# Shaping a minibinder against a fasciclin-repeat protein

The target is a putative surface protein with fasciclin (FAS1) repeats from Antricoccus suffuscus, and the sequence used here may be a single domain of it.

Target sequence: MGDLMLSEAVAKFPGTTKFSAYLKLNTSLRASLDKAGKYAIFIPDDAAFAKLTPEQLATLDSDATLRDSMLTYMITAVPVDPASLKDAQQVPTVNGTSSPLTLTKSDTGLRLNAAATVVCGAITTARATIYLTDTVLFPPA

Starting binder, 71 residues: SEEARAEARRILARLRLLMRQKEFFTRLFLEEYRSSGDEDHEERLRDYAEIIENVAADMRRLRRRLRRVLN

Predicted complex (target, then binder):
């Protein structure tokens, strides 16, 4: 795991087949993440995607703009250390600085936007710190 | 036509996301440039510069496609 490129590491995680497939469709982002270092990525697992309605899933499959907005919202350059998190921390994402992701620490672990919970991680690779989450998040409209 | 307008909107949306992606990696490049670095410092700078250039090339390709759709 530690020496793998992000695209290879994501493809090998159990329960990340939906996210991996969506990332494959964005060759520019995937290529960028395979070369970049010092970022965190929050990957919704397949159970998180299963919580979406069939209409929402169909839209993610067909609307590349929505899909890529979801993908880019999950990636930040700010170091995320749950042990040092005292209050809510807003971090910019690849999706932009106007749509920050809000990180909070709770009894159940690291939460995103008070809606998603990290269920696994930190998993460190050569390029990234990977967290798995239980809920798909979209940037605000 | 309606088809041309819809394609133009999709291209513009993709361009906006690529611009944000380019800005993100430009920030990473600048942060690395200002850092004291380690043994891989110069390689990371080259990697970020390559990422930025590749995203810029994708944006140029999409801008050319947009011009064709709007003609």
């Amino acid at each position: 795991m530690g020496d793998l490129m992000l695209s290879e590491a994501v493809a090998k995680f159990p329960g990340t087949t939906k996210f991996s497939a969506y990332l494959k469709l964005n060759t520019s982002l995937r290529a960028s993440l395979d070369k970049a270092g010092k970022y965190a990525i929050f990957i919704p697992d397949d159970a998180a995607f299963a919580k979406l309605t069939p209409e929402q899933l169909a839209t993610l499959d067909s609307d590349a703009t929505l899909r890529d907005s979801m993908l880019t919202y999950m990636i930040t350059a700010v170091p995320v250390d749950p042990a040092s998190l005292k209050d809510a921390q807003q971090v910019p994402t690849v999706n932009g600085t106007s749509s920050p992701l809000t990180l909070t620490k709770s009894d159940t672990g690291l939460r995103l936007n008070a809606a998603a919970t990290v269920v696994c991680g930190a998993i460190t690779t050569a390029r990234a710190t990977i967290y798995l989450t239980d809920t798909v998040l979209f940037p605000p409209a | 036509s309606e088809e041309a307008r819809a394609e133009a909107r999709r291209i513009l949306a993709r361009l906006r996301l690529l611009m944000r992606q380019k800005e993100f990696f430009t920030r990473l490049f600048l942060e690395e440039y200002r850092s004291s670095g380690d043994e891989d410092h110069e390689e990371r700078l080259r990697d970020y510069a390559e990422i930025i250039e590749n995203v810029a090339a994708d944006m140029r390709r999409l801008r050319r496609r947009l011009r064709r759709v709007l003609n």

The site on the target combines helices and loops. One helical stretch carries S28, S32, L33 and K35, and leads through A36, G37 and K38 to Y39 on a strand. Neighbouring loops supply T76, A77, P92 to T97 and R127, while T65, D68 and T72 offer more helical surface. The binder meets this site with its helices 1 and 2.

All structures and binding effects described here are computed predictions, not measurements. Each mutant is compared with the parent sequence, meaning the best design up to that point.

## Helix 2 and the target's lysines

We begin with E50Q. Binder E50 lies against target K35 and forms a salt bridge with it. In the prediction, this mutant behaves as a severely compromised binder. No reliable bound structure emerges, so new contacts cannot be read. Glutamine keeps the size of glutamate without its charge, which suggests that the charge matters here.

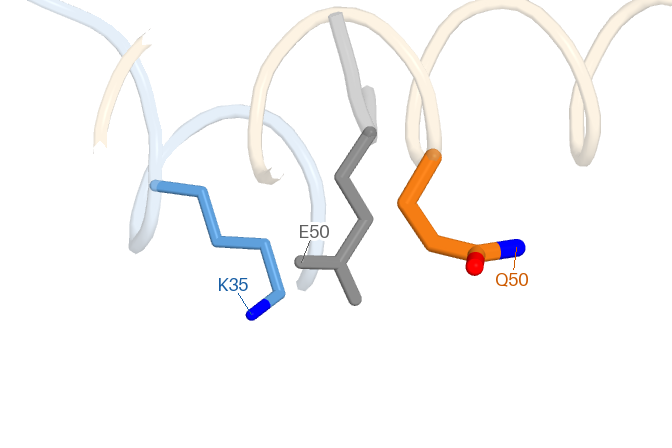
E50Q beside target K35, with the old side chain in gray, the new one in orange and the target in blue. These views use one predicted model apiece and draw its polar contacts as dashes; only those that persist from model to model count as bonds in the text.

R44D replaces a binder arginine that presses against target K38, positive against positive. With R44D in place, the binder is predicted to bind better. D44 makes no steady contact, so the likely benefit is relief from repulsion. Elsewhere, binder R14 pairs with target D68, and binder F24 and L28 reach target Y39. R44D joins the parent sequence.

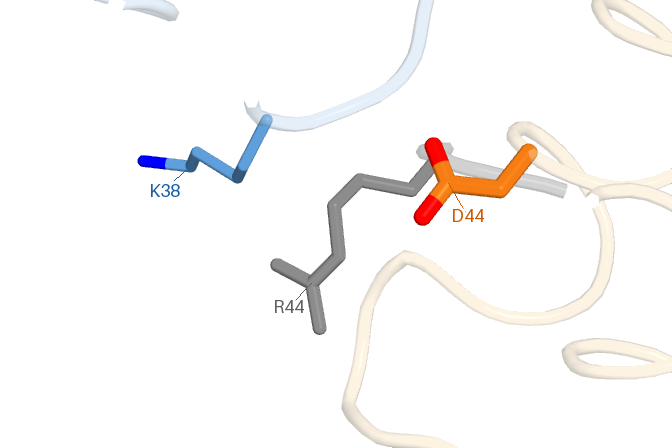
R44D beside target K38.

## The nonpolar middle and its borders

L28V shortens a helix 1 leucine that touches target Y39 and A77. If the binder undergoes this mutation, the complex is expected to form far less readily. V28 keeps A77, but both it and binder F24 lose Y39. Valine probably lacks the reach, and its branching is also less suited to a helix.

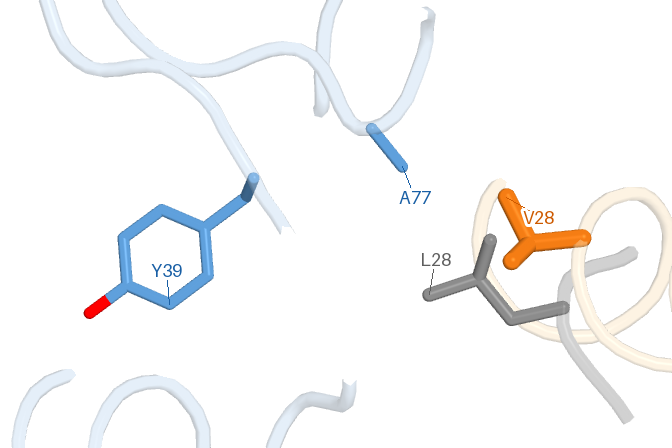
L28V with target Y39 and A77.

F24S removes a helix 1 ring seated among target Y39, A77, T93 and V94. This mutant is predicted to show much weaker binding than the parent sequence. S24 still touches V94 and hydrogen bonds to the backbone of T93 and V94, but these bonds apparently cannot replace a large nonpolar surface.

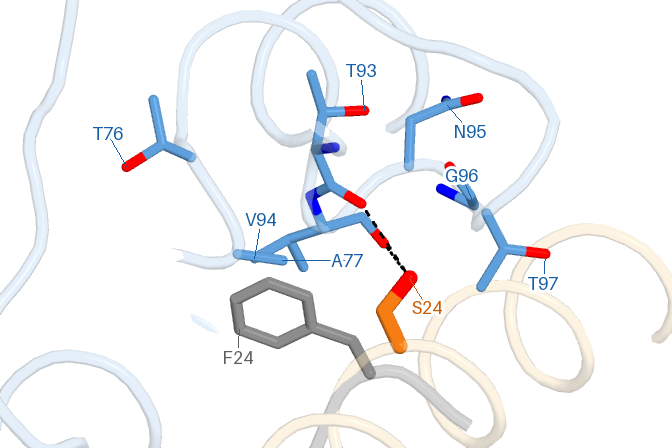
F24S with target T76, A77 and T93 to T97.

Consider Y48K, on helix 2, where the tyrosine rests on target A36 and G37. It greatly hurts modelled binding. The lysine only grazes G37. A flat ring can cover such small residues and their backbone, which a flexible, charged chain probably does poorly.

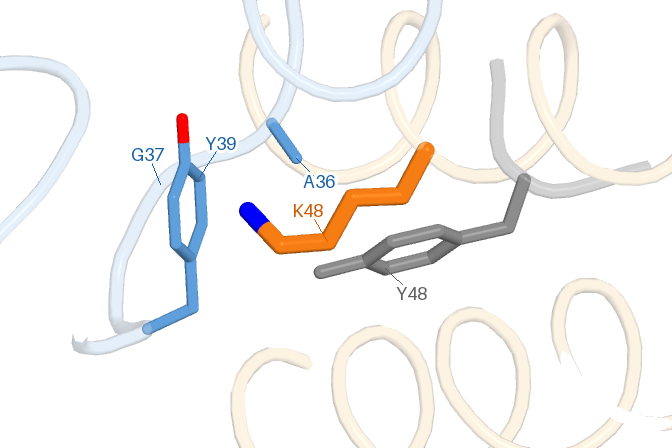
Y48K with target A36, G37 and Y39.

The next mutant pairs F24S with D47N, changing both the ring beside target V94 and a helix 2 aspartate that touches target K35. It behaves as a much poorer binder in the prediction. The binder shifts, leaving S24 against target T97 and N47 only brushing the surface around target G37. Since F24S is very costly alone, the part played by D47N is unclear.

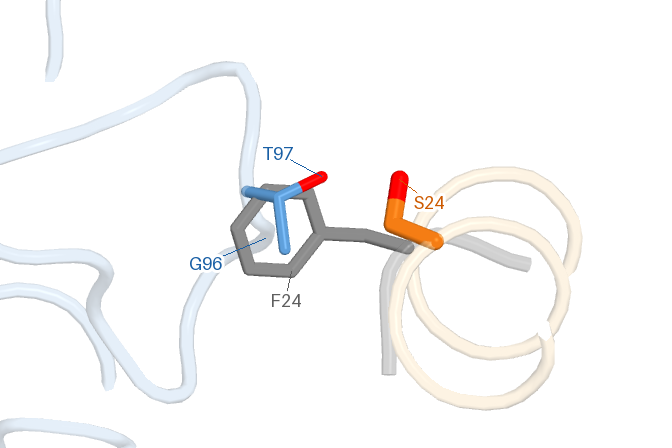
F24S near target G96 and T97, with the old binder laid onto the new pose.

F24M and F25Y alter adjacent binder rings. Both touch target Y39, and F25 also meets target S32. With the pair in place, the binder is expected to bind far worse. Its placement becomes uncertain. Losing a rigid ring or burying a new hydroxyl could each be responsible, and this mutant cannot separate them.

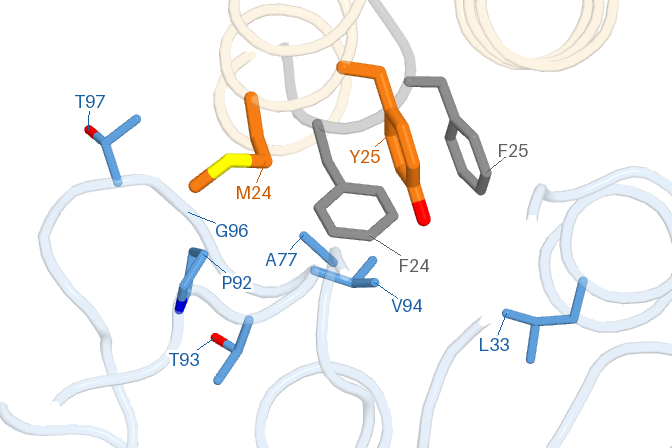
F24M and F25Y with target L33, A77 and the loop around V94.

R14T removes the binder's salt bridge to target D68, while F24W enlarges the ring that lies on target A77 and V94. If the binder undergoes both, the complex is predicted to form much less readily. There is no dependable structure to inspect. Tryptophan may be too bulky, but the lost charge pair is also a candidate.

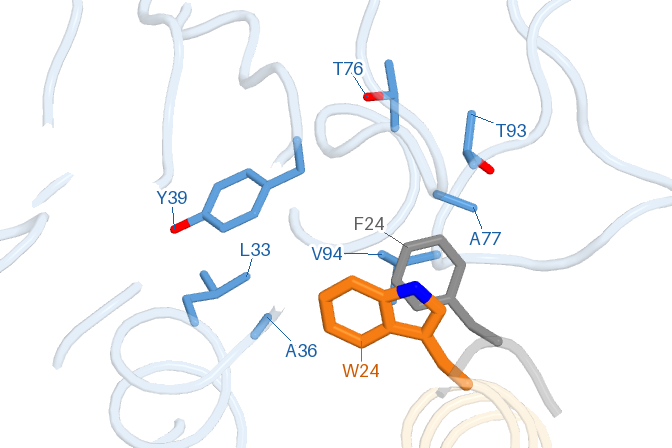
F24W with target residues including Y39, A77, T93 and V94.

R27Y and L28W put aromatics on helix 1, where R27 skims target T97 and L28 contacts target Y39 and A77. The mutant is expected to show far weaker binding than the parent sequence. No convincing bound arrangement is found, so crowding by the large rings remains a guess.

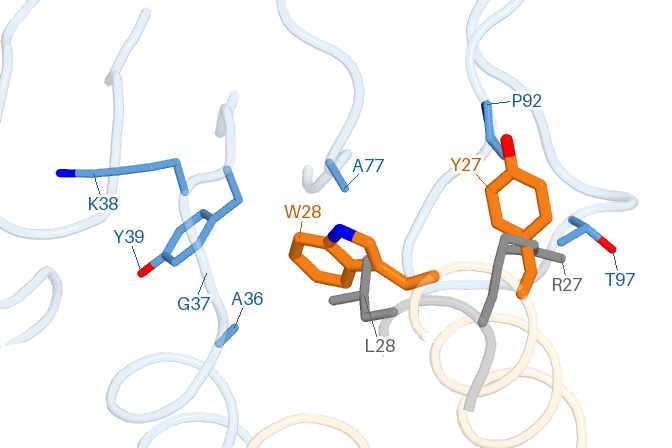
R27Y and L28W with target A36 to Y39, A77, P92 and T97.

Now take A13K with F24M. Binder A13 only just reaches target T65, and F24 occupies its seat by target V94. The combination sharply reduces predicted binding and leaves the binder without a reliable placement. Both mutants carrying F24M fare alike, which casts suspicion on methionine without isolating it.

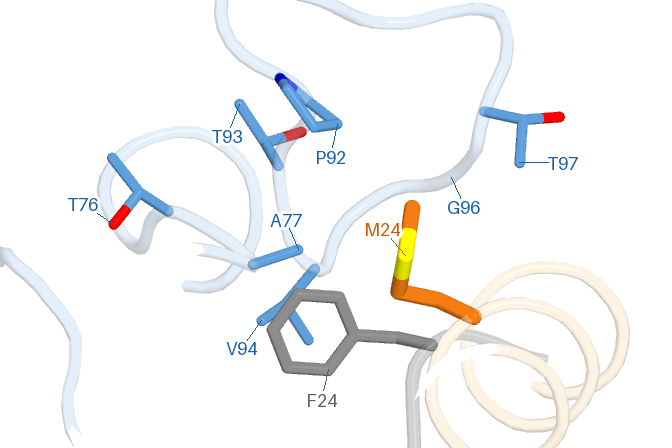
F24M with target T76, A77 and the loop around V94.

R14M and Q21F make helix 1 more hydrophobic. In the parent sequence, R14 pairs with target D68 and Q21 touches target V94. The modelled mutant behaves as a badly weakened binder. F21 does spread across target L29, T72, I75 and V94, but the D68 bridge disappears, binder L28 leaves target Y39, and binder Y48 leaves target A36. These losses may outweigh the added packing, though neither mutation can be blamed alone.

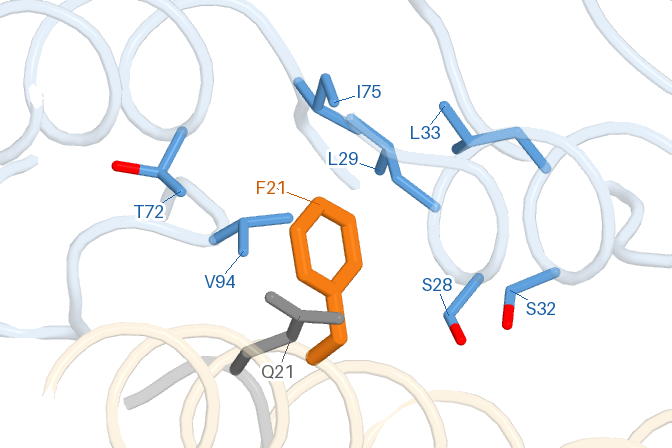
Q21F with target residues including L29, T72, I75 and V94.

D47Y and Y48K change the helix 2 neighbours that cover target K35, A36 and G37. With both in place, the binder is computed to bind much worse. The bound structure is too uncertain to interpret. Y48K could account for the loss by itself, so we learn little about D47Y.

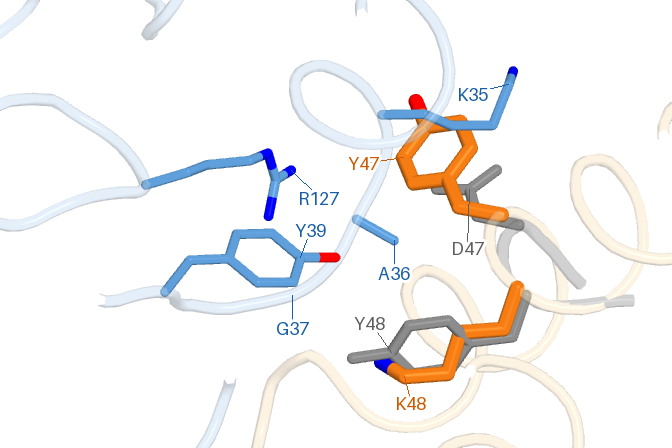
D47Y and Y48K laid onto the earlier design's pose, near target K35 to G37, Y39 and R127.

R20M replaces a binder arginine lying along target N95, and F24W again enlarges the ring next to target V94. After these mutations, the complex is expected to form far less readily. No trustworthy contacts can be assigned. The recurrence of F24W fits the idea of limited room, but each time an arginine is lost too.

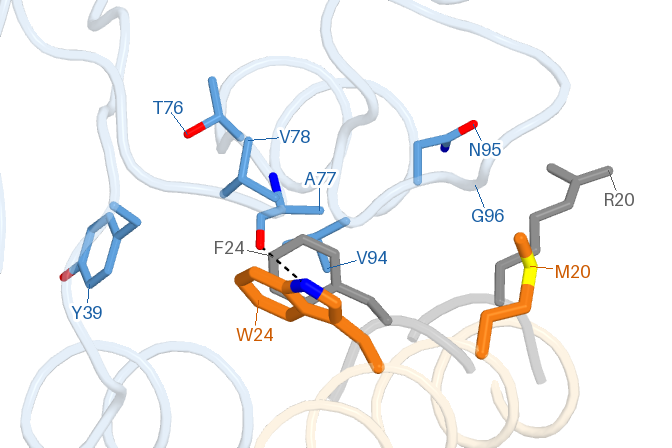
R20M and F24W with target Y39, T76 to V78 and V94 to G96.

## Around the target helix bearing S32 and K35

F25L and I51L act on both binder helices: F25 touches target S32 and Y39, and I51 touches target S32 and K35. This mutant is predicted to bind much more weakly than the parent sequence. It has no well-defined position on the target. Both positions stay hydrophobic, so size or shape probably matters at one or both.

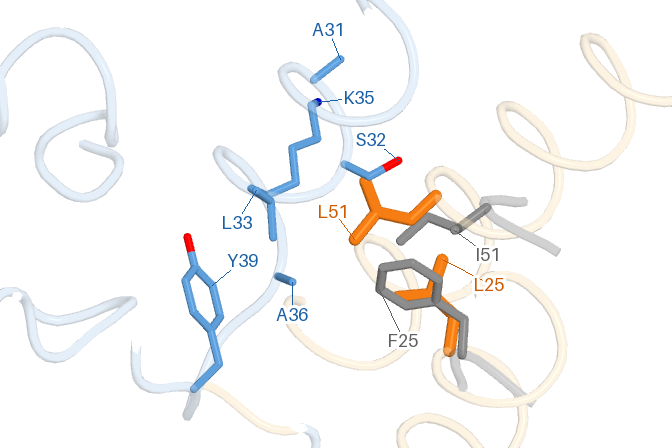
F25L and I51L with target residues including S32, K35, A36 and Y39.

Turn to F25W with N54D. Binder F25 lies on target S32 and Y39, whereas N54, on helix 2, has no lasting contact. Together the mutations help predicted binding. W25 settles against target L33 and A36, and D54 forms a salt bridge with target K35. Nearby packing rearranges: binder F24 trades target Y39 for T76, and binder L28 loses target Y39 and A77. The broader ring and the new charge pair may both contribute. Both mutations join R44D in the parent sequence.

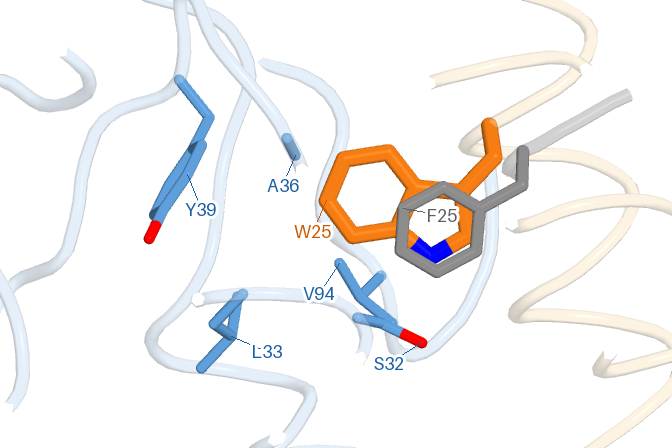
F25W with target S32, L33, A36, Y39 and V94.

## The target loops at V94 and R127

F24Y adds a hydroxyl to the binder ring that now sits on target T76, A77, T93 and V94. In the prediction, the mutant behaves as a greatly impaired binder. Y24 keeps most of that packing and hydrogen bonds to the backbone of A77, while binder W25 slips off target L33. The contacts do not readily explain so large a loss, though burying a hydroxyl may be costly.

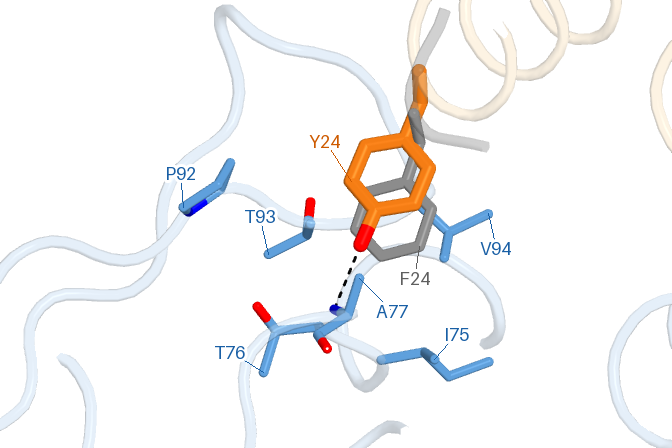
F24Y with target I75 to A77 and P92 to V94.

F24S with E43R removes that same ring and reverses the charge of a binder glutamate paired with target R127. With these in place, the binder is expected to bind far worse. S24 hydrogen bonds to the target loop's backbone, and R43 brings positive charge close to R127. Lost packing and repulsion are both plausible, although F24S needs no help to damage the earlier parent sequence.

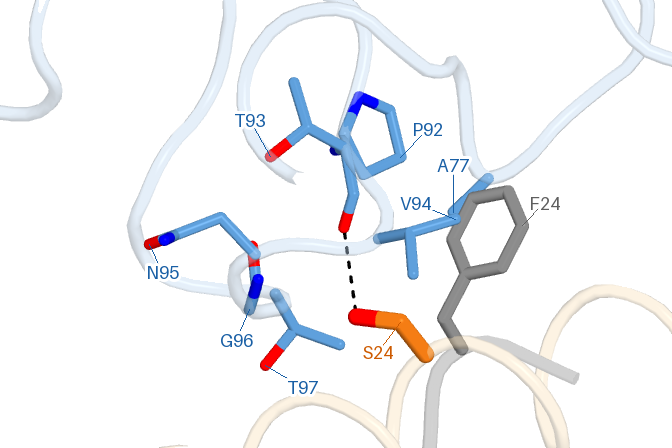
F24S with target A77 and P92 to T97.

E39P changes a binder loop residue with no steady target contact, and D47N neutralizes an aspartate that touches target K35 and now pairs with target R127. If the binder undergoes both, the complex is predicted to form much less readily. N47 hydrogen bonds to the backbone of K35 but loses R127, and binder E32 and D38 lose their bridges to target K38. The cause could be the missing charge, a loop reshaped by proline, or both.

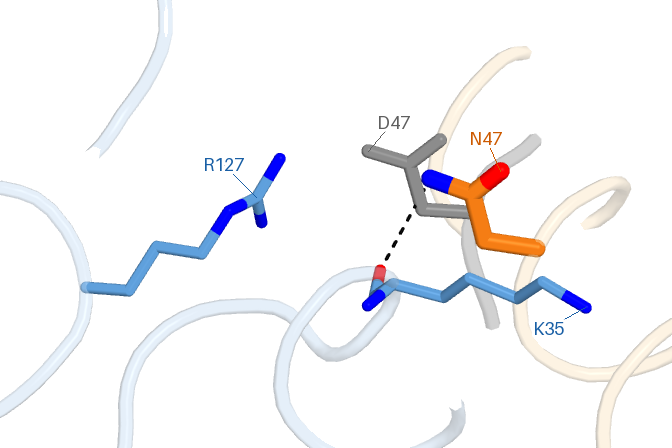
D47N with target K35 and R127.

D47R reverses the charge of that same binder aspartate beside target K35 and R127. The mutant is expected to show weaker binding than the parent sequence. R47 stretches along target K35, A36 and G37, but sits close to R127, which also loses its bridge to binder E43. Repulsion probably outweighs the extra packing.

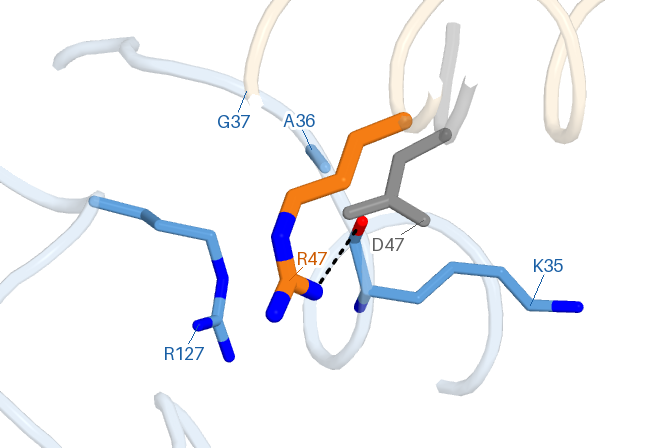
D47R with target K35, A36, G37 and R127.

## The interface as a whole

The best design carries F25W, R44D and N54D. It is predicted to bind far better than the starting binder, and its interface is modelled with confidence.

Best sequence: SEEARAEARRILARLRLLMRQKEFWTRLFLEEYRSSGDEDHEEDLRDYAEIIEDVAADMRRLRRRLRRVLN

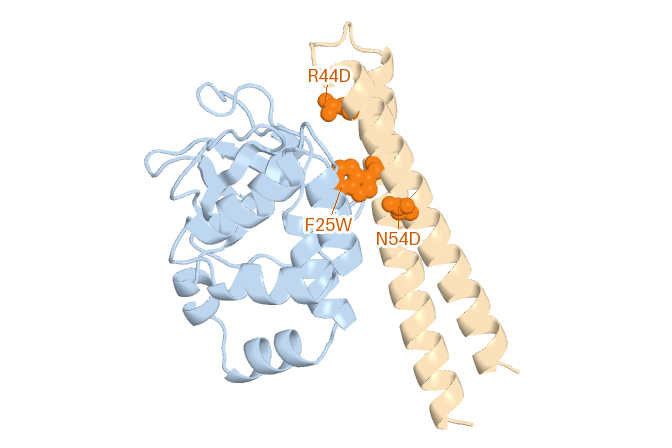
The final complex, with the target in pale blue, the binder in pale orange and the side chains changed by F25W, R44D and N54D as orange spheres.

The predictions favor a closely fitted nonpolar middle. Binder position 24 prefers phenylalanine, lying on target T76, A77, T93 and V94. Serine and tyrosine each do much worse there, while methionine and tryptophan appear only in unfavorable double mutants. Tryptophan at binder position 25, introduced together with D54, covers target L33 and A36. Binder I51 packs alongside, and position 48 prefers tyrosine to lysine over target G37.

Around this middle, the predictions favor acidic side chains facing the target's basic ones. Binder E50 and D54 pair with target K35, binder E32, D38 and D44 with target K38, and binder E43 and D47 with target R127.

The changes to avoid are positive charge at binder positions 44 and 47, loss of the charge at 50, and shortening of leucine 28 to valine. Extra hydrogen bonds or packing are no guarantee of better predicted binding, especially when they come at the expense of the F24 fit or an existing salt bridge.